# Shaping a minibinder against a flavin reductase family protein

The target is a flavin reductase family protein from an Alphaproteobacteria bacterium. Its binding site spans a charged helix near the N-terminus, several strands with neighboring loops, and a glycine-containing turn near the C-terminus.

Target sequence: MTDQPAIDSRAYRDTLGRMPTGVTIITTCNEAGERAGATVGSFTSLSLDPPLVQFSLDKTAICHPQFVESSHFAINVLAEDQTDLSGVFASKKDRPWDELSLIAGEKSAAPLLAGCVAYIECAHEATYPGGDHDIFVGRVLSLRIEGLDRRPLLFFGGAYHRLDTDVIA

Starting 84-residue minibinder: GIAEEIDKLIEKYLGSEEVPYLFYLLAMDLGIDSKEKFEEAENALKKAKEKYGMKEDVFKNLLPTLQYVYSENSPESDYEFDFI

Here is the predicted structure of the unmutated complex.
């Protein structure tokens, strides 16, 4: 008999929440011009050669099919003043694309959200199963930093945070 | 209940740097897993804001935490935060 004790979901969330993350919105657009986007905390680097990044997305997310079918997507790294935008893309409601301030991508049709710290545009390289999420791998096509004076939005302990300006001596 | 516990936490800890995390822990402990419970908690937070003079930026920090906890506990929520 190989039954293992279930990991308590509360303990999982509480423990993993002690690891601070940035906040990103992943965006895409299909050939018909239909846009999709989702707020995720799972974005991270994967490989330098070839240049790969990854994020995961819940298989039940409303926009999940659009990302499965996507050929390209963009990573919008949020700034500390973009908590409202983070919430918009974490809602189950239709995105207010016509009211959002968008900028054009350099290497893809994916919409970029104005005001972010950085943008990473990707070809959709692969998708792998990961339990209740799918893992999306992007091959980097374009990298852009919007300015050194923008500070990132953080998520830690179930709440949004800012980066402290003090450096560790 | 929900309303009493939120009121007590805000009364005791408003102004502390730890209040965002303490509120997260309380919201998780309260088991906010239905729209009815979420609305009760949201209303309690709004009342505590008025009662204890909570600044708007603090309220705007705590409300998303409540929404996040609700989204993690209930598939019926209007939210799908993906912060696991």
């Amino acid at each position: 008999m190989t039954d293992q004790p279930a990991i308590d979901s509360r303990a999982y969330r509480d423990t993993l929440g002690r690891m601070p993350t940035g906040v990103t919105i992943i965006t895409t657009c299909n050939e018909a011009g239909e846009r999709a986007g989702a707020t995720v905390g799972s974005f991270t680097s994967l490989s330098l050669d070839p240049p790969l990044v990854q994020f995961s997305l819940d298989k039940t997310a409303i926009c999940h099919p659009q990302f499965v079918e996507s050929s390209h997507f963009a990573i919008n790294v949020l700034a500390e003043d973009q908590t409202d935008l983070s919430g918009v893309f974490a809602s189950k409601k239709d995105r207010p694309w016509d009211e959002l301030s968008l900028i054009a991508g350099e290497k893809s049709a994916a919409p970029l959200l104005a005001g972010c710290v950085a943008y990473i545009e990707c070809a959709h390289e692969a998708t792998y199963p990961g339990g209740d999420h799918d893992i999306f791998v992007g091959r980097v096509l374009s990298l852009r930093i919007e300015g050194l004076d923008r500070r990132p939005l953080l998520f830690f302990g179930g709440a949004y945070h800012r980066l402290d300006t003090d450096v560790i001596a | 209940g929900i309303a009493e516990e939120i009121d007590k936490l805000i009364e005791k800890y408003l102004g502390s740097e730890e209040v965002p995390y303490l509120f997260y822990l309380l919201a998780m402990d309260l088991g906010i897993d239905s729209k009815e419970k979420f609305e009760e908690a949201e209303n309690a937070l709004k009342k505590a804001k008025e009662k204890y003079g909570m600044k708007e930026d603090v309220f705007k920090n705590l409300l998303p935490t409540l929404q996040y906890v609700y989204s993690e506990n209930s598939p019926e929520s209007d939210y799908e935060f993906d912060f696991i």

All structures here are computed, and every verdict on binding is a prediction from a modeled interface rather than a measurement. Each variant is built on and compared with the parent, the leading design at that point.

## The binder's tail and helical face

The first variant combines Ser77Tyr and Phe83Trp in the binder's tail. The Ser77 backbone hydrogen-bonds to target Lys92, while Phe83 nestles among target Val23, Thr39, Val40, Gly41, Phe155 and Tyr160. The pair is predicted to bind far worse. The binder cannot be placed reliably, so its new contacts are unknown. Tryptophan may overfill the pocket, but either replacement could be responsible.

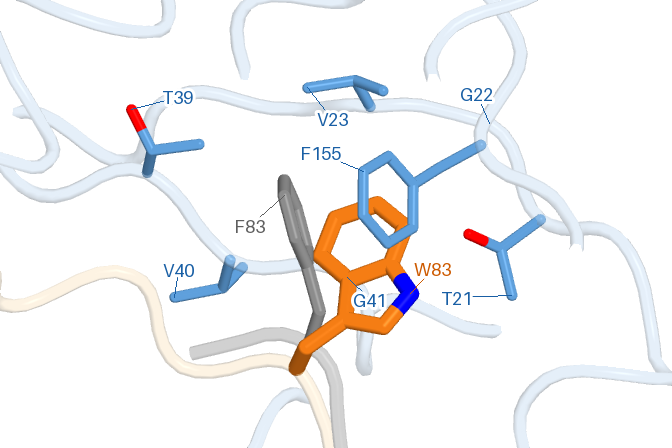
Phe83Trp, with the old side chain gray, the new one orange, and target residues including Val23, Val40 and Phe155 blue. Throughout, dashed lines are the polar contacts of just the one model drawn; the discussion ignores those that don't recur across predictions.

Next come Tyr21Asp in helix 2 and Thr65Gln in helix 4. Tyr21 rests against target Arg18 and Gly157, and Thr65 hydrogen-bonds to the backbone of target Gly158. This variant comes out far behind. Gln65 keeps that bond and reaches target Ala159, but Asp21 only grazes the surface, and binder Tyr24 loses its hydrogen bond to target Asp14. Removing the ring may loosen helix 2, though the two effects are not separated.

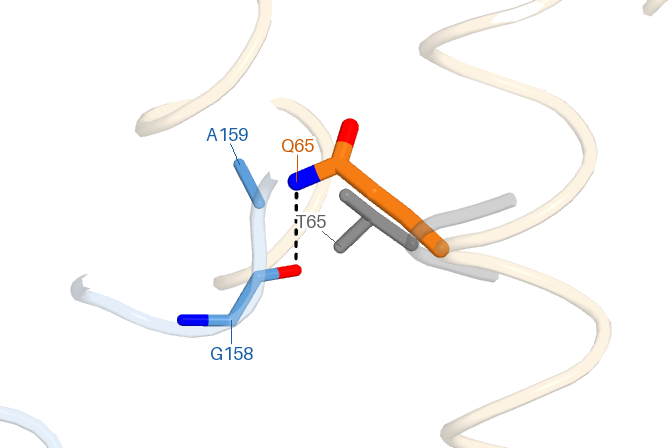
Thr65Gln beside target Gly158 and Ala159.

Tyr24Lys is paired with Asp78Gln. Besides bonding to target Asp14, Tyr24 covers target Gly157 and Gly158, while Asp78 shares a backbone hydrogen bond with target Lys92. The replacements are predicted to impair binding severely. Gln78 preserves its bond, but Lys24 switches from Asp14 to the Gly157 backbone. Binder Tyr21 loses its packing, and binder Asp29 its salt bridge to target Arg10, suggesting a disturbance along helix 2.

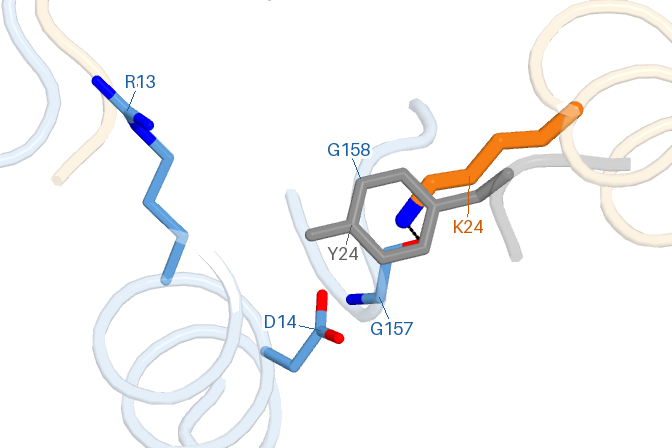
Tyr24Lys with target Arg13, Asp14, Gly157 and Gly158.

Asp78Glu and Asp82Gln both alter the tail. Asp78 holds target Lys92 through the backbone; Asp82 touches target Val40 and hydrogen-bonds to target His133 and the backbones of Gly41 and Asp58. Predicted binding is about the same, and the parent stays. Gln82 gives up His133 and meets target Leu57. The bonds to the target backbone all survive, which may explain the tolerance.

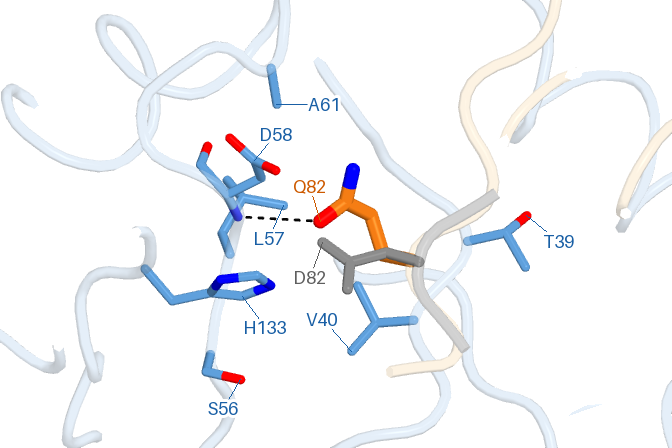
Asp82Gln among target Val40, Leu57, Asp58 and His133.

## The rim and the scaffold

Val19Leu changes a helix 2 residue with no lasting target contact, and Tyr79Phe changes one that skims target Ala90, Ser91 and Lys92. Together they are predicted to bind better, and this variant becomes the parent. Leu19 and Phe79 engage the target no more than their predecessors, so the contacts do not explain the gain, and neither replacement can claim it alone.

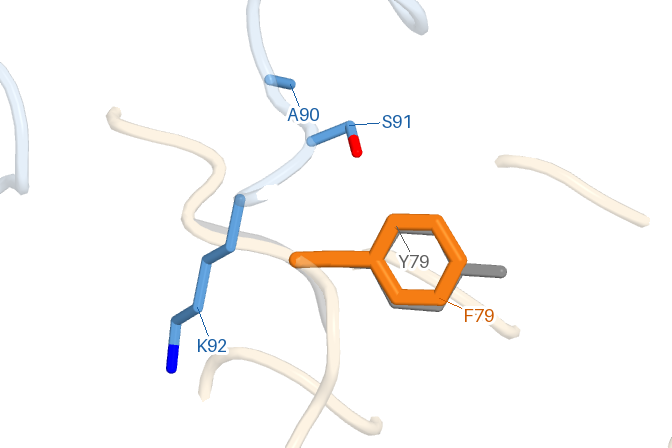
Tyr79Phe alongside target Ala90, Ser91 and Lys92.

Glu72Leu replaces a helix 4 residue that leans on target Arg13 and forms a salt bridge with it. The variant comes out level in the prediction and is not kept. Leucine retains the contact without the charge, suggesting that this salt bridge adds little, as is common where water competes for charged groups.

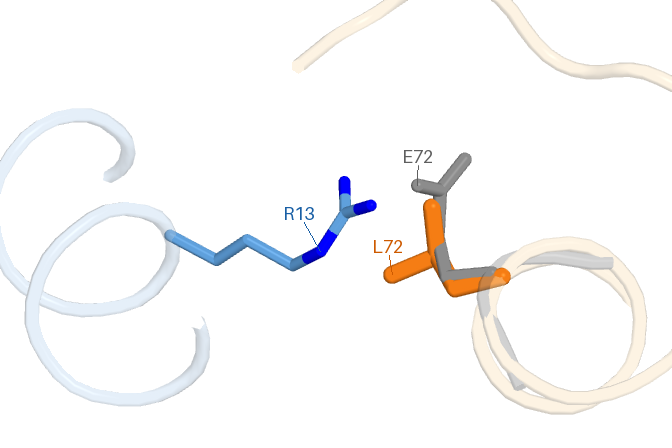
Glu72Leu next to target Arg13.

Phe79Gln revisits the ring lying loosely along target Ala90 through Lys92. Predicted binding is essentially unchanged, and Phe79 stays. Gln79 hydrogen-bonds to the backbone of target Gly87 and contacts Ser91, while binder Asp78 reaches target Lys93. A ring appears unnecessary here, and the new bond may merely replace one to water.

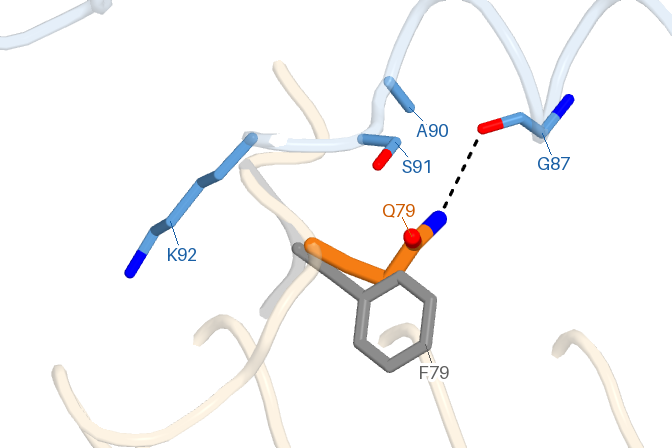
Phe79Gln with target Gly87, Ala90, Ser91 and Lys92.

Ala48Val enlarges a helix 3 residue that sits away from the target. It is predicted to bind about as well as the parent and is set aside. Valine also makes no target contact, and the scaffold presumably accommodates it.

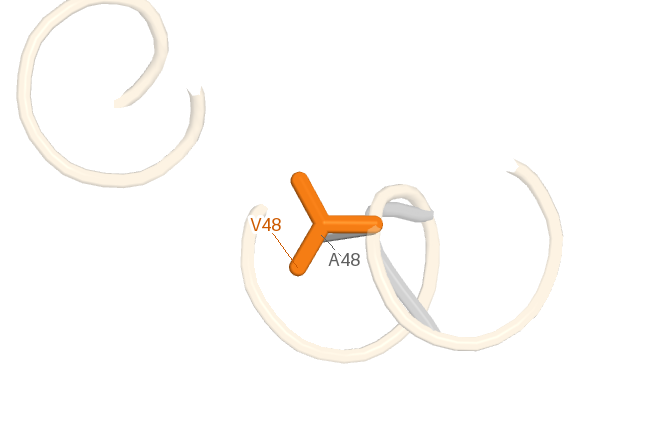
Ala48Val, with no target residue near enough to draw.

## The helices facing the target's glycine turn

Tyr24His changes only the residue linking target Asp14 to the Gly157–Gly158 turn. It is predicted to bind much worse. Histidine keeps just the Gly158 contact, and new contacts from binder helix 4 do not compensate. The shorter side chain probably cannot both cover the turn and reach Asp14.

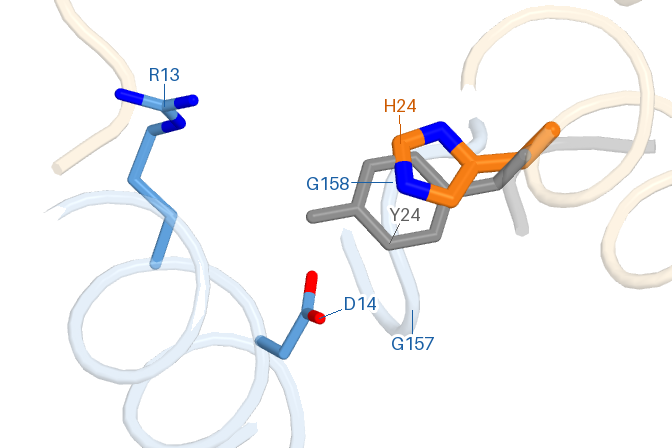
Tyr24His between target Asp14 and the Gly157–Gly158 turn.

Leu25Tyr alters the neighboring binder residue, which brushes target Arg10 and Asp14. The variant falls far behind in the prediction. Tyrosine makes the same faint contacts, leaving the loss unexplained; its bulk might disturb the binder's own packing.

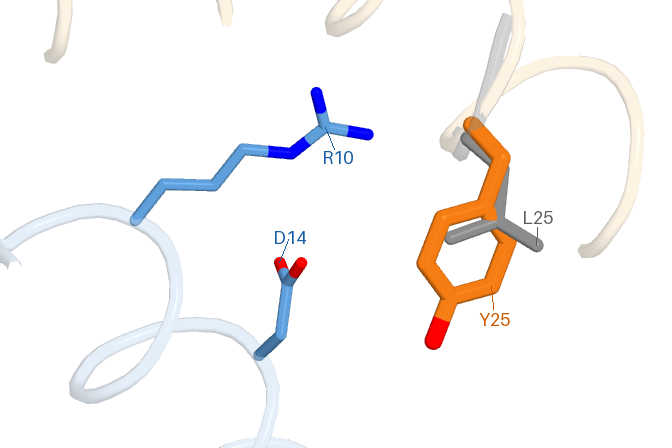
Leu25Tyr near target Arg10 and Asp14.

Thr65Asn comes with Phe81Trp. Thr65 bonds to the backbone of target Gly158, and Phe81, in the tail, lies against target Ala90. The combination is predicted to impair binding greatly. Asn65 keeps the bond and Trp81 adds target Gly87, but binder Tyr68 comes away from target Phe155 and Gly158, and binder Asp82 from target Val40. Either replacement may shift how the binder sits.

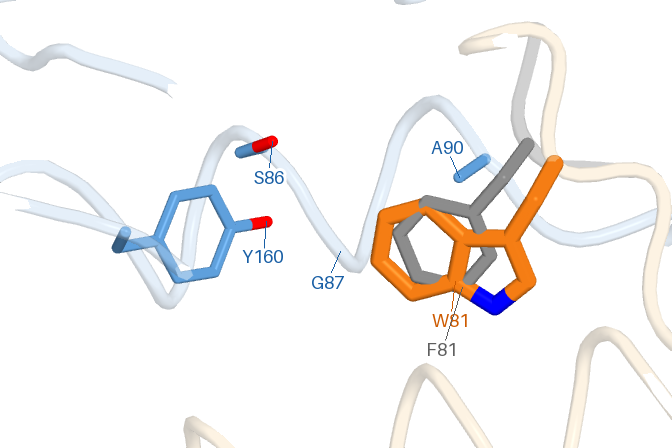
Phe81Trp with target Ser86, Gly87, Ala90 and Tyr160.

Leu25Gln and Thr65Ile change, respectively, the light contact with target Arg10 and Asp14 and the side chain bonded to target Gly158. This variant is predicted to bind worse. Gln25 gains a hydrogen bond to Arg10, while Ile65, lacking a hydroxyl, trades its bond for contact with target Ala159. The cost could lie in that lost bond, in removing the leucine, or in both.

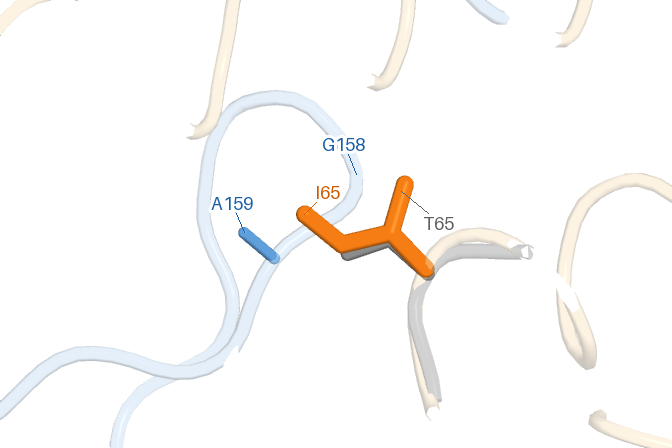
Thr65Ile beside target Gly158 and Ala159.

Tyr21Met exchanges the ring resting on target Arg18 and Gly157 for a flexible chain. It comes out behind in the prediction. Methionine makes only glancing contact with both. As with aspartate here, the likely drawback is the loss of a broad, flat surface suited to arginine and exposed backbone.

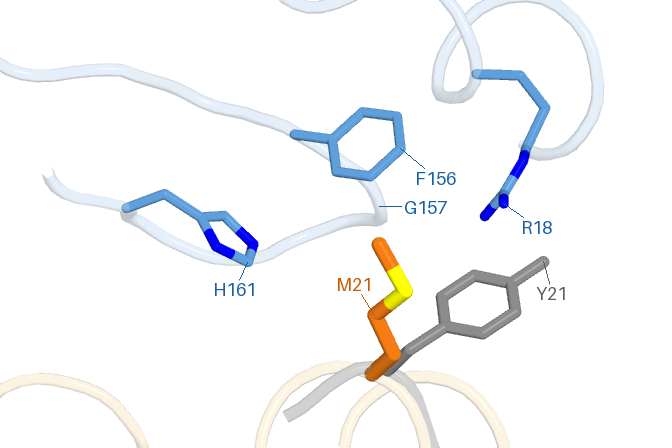
Tyr21Met near target Arg18, Phe156, Gly157 and His161.

Pro64Phe replaces a helix 4 proline that touches target Tyr160. It is predicted to improve binding and joins the parent. The ring spreads across target Phe155, Ala159 and Tyr160. Binder Asp57 gains a salt bridge to target Arg162, and binder Asn61 and Phe79 gain packing, although Asp82 and Phe83 in the tail lose some. That bridge also appears in variants that fall behind, so wider hydrophobic contact is the likelier cause. Removing proline may also steady the helix.

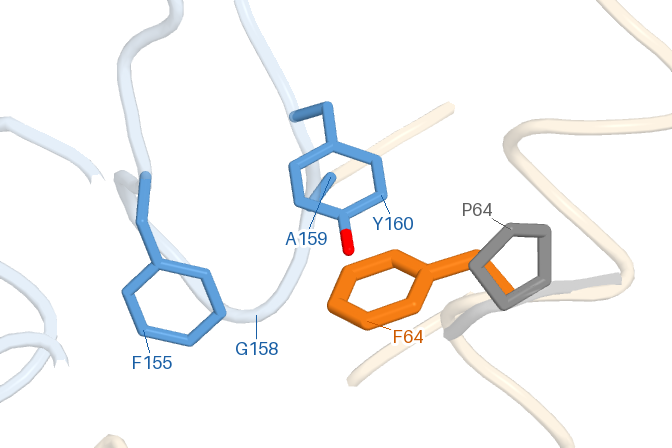
Pro64Phe with target Phe155, Gly158, Ala159 and Tyr160.

## The target's charged helix and strands

Tyr24Leu puts a nonpolar side chain where tyrosine bonds to target Asp14 and covers the glycine turn. The variant is predicted to bind worse. Leu24 touches only target Gly158. Binder Tyr21 takes over the Asp14 bond but leaves target Arg18 and Gly157, suggesting that one tyrosine cannot do both jobs.

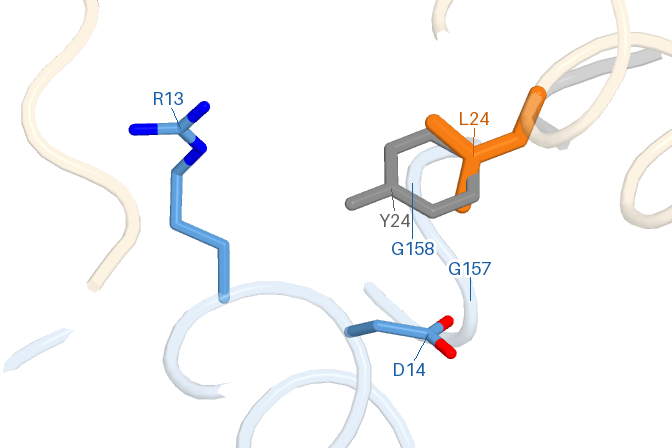
Tyr24Leu with target Arg13, Asp14, Gly157 and Gly158.

Met28Gln changes a residue lying against target Arg10, and Lys35Glu reverses a helix 3 charge outside the interface. Predicted binding holds steady, and neither is carried forward. Gln28 keeps the contact and Glu35 makes none, so length may matter more than polarity at binder position 28.

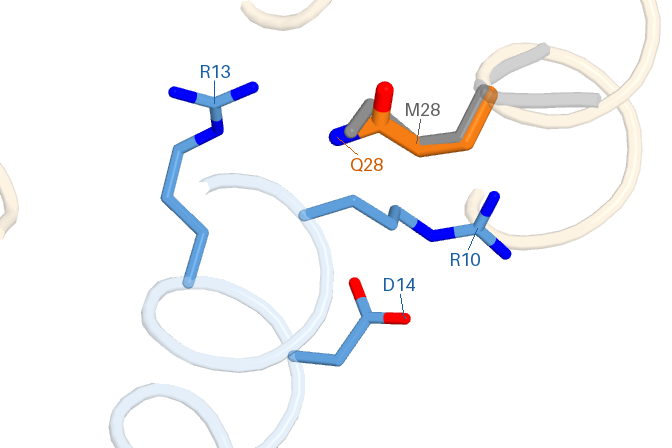
Met28Gln facing target Arg10, Arg13 and Asp14.

Asp78Glu now accompanies Asp82Asn. In the parent, Asp78 bonds to target Lys92, and Asp82 to target Gly41, Asp58 and His133. The pair is predicted to impair binding. Glu78 keeps its bond. Asn82 retains Gly41, bonds to the backbone of target Thr39 and touches Val40 and Leu57, but loses Asp58 and His133; binder Phe79 also loses its packing. Since the tolerated glutamine keeps the Asp58 bond, that loss is a plausible cause, though the two variants have different parents.

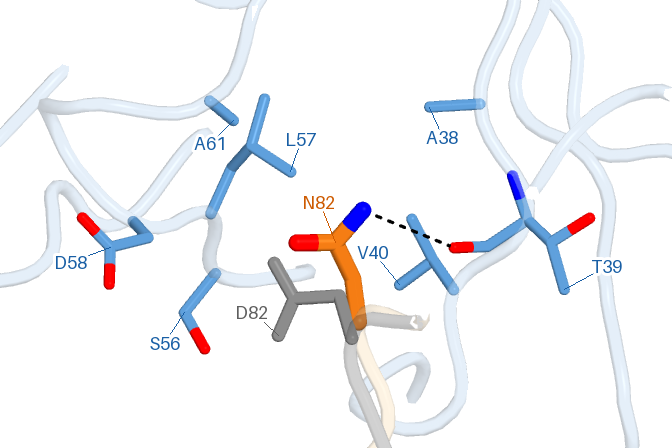
Asp82Asn among target Thr39, Val40, Leu57 and Asp58.

## The whole interface

The best design carries Val19Leu, Pro64Phe and Tyr79Phe, and is predicted to bind far better than the starting minibinder.

Final sequence: GIAEEIDKLIEKYLGSEELPYLFYLLAMDLGIDSKEKFEEAENALKKAKEKYGMKEDVFKNLLFTLQYVYSENSPESDFEFDFI

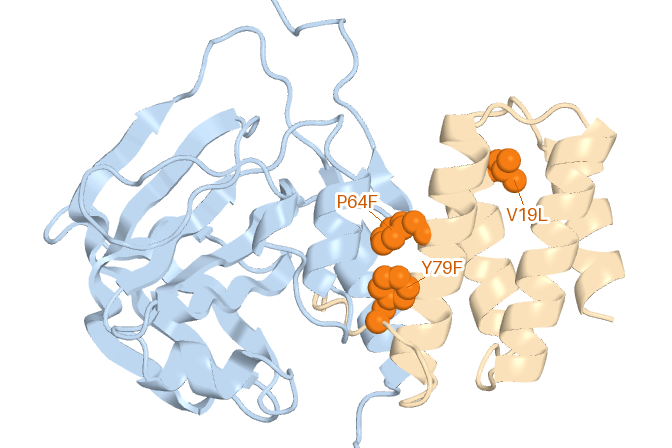
The final complex, with the target pale blue, the binder pale orange, and side chains that differ from the start as orange spheres.

The predictions favor aromatic side chains around the target's glycine turn: binder Tyr21 against Arg18, Tyr24 reaching Asp14, and Phe64 across Phe155 and Tyr160. Binder Tyr68 and a hydrogen-bonding Thr65 complete this face. In the binder's tail, the favored design keeps Phe83 in the pocket by target Val23 and Val40, along with backbone bonds to target Gly41, Ala90 and Lys92. Binder position 82 appears to need a polar residue that maintains the bond to target Asp58.

Binder positions 28, 35, 48, 72 and 79 accept the replacements tried, and position 78 accepts glutamate. The predictions argue against replacing Tyr21 or Tyr24, or putting tyrosine at position 25. Less firmly, because these come only in pairs, they also disfavor changing Thr65 or enlarging Phe81 or Phe83 to tryptophan.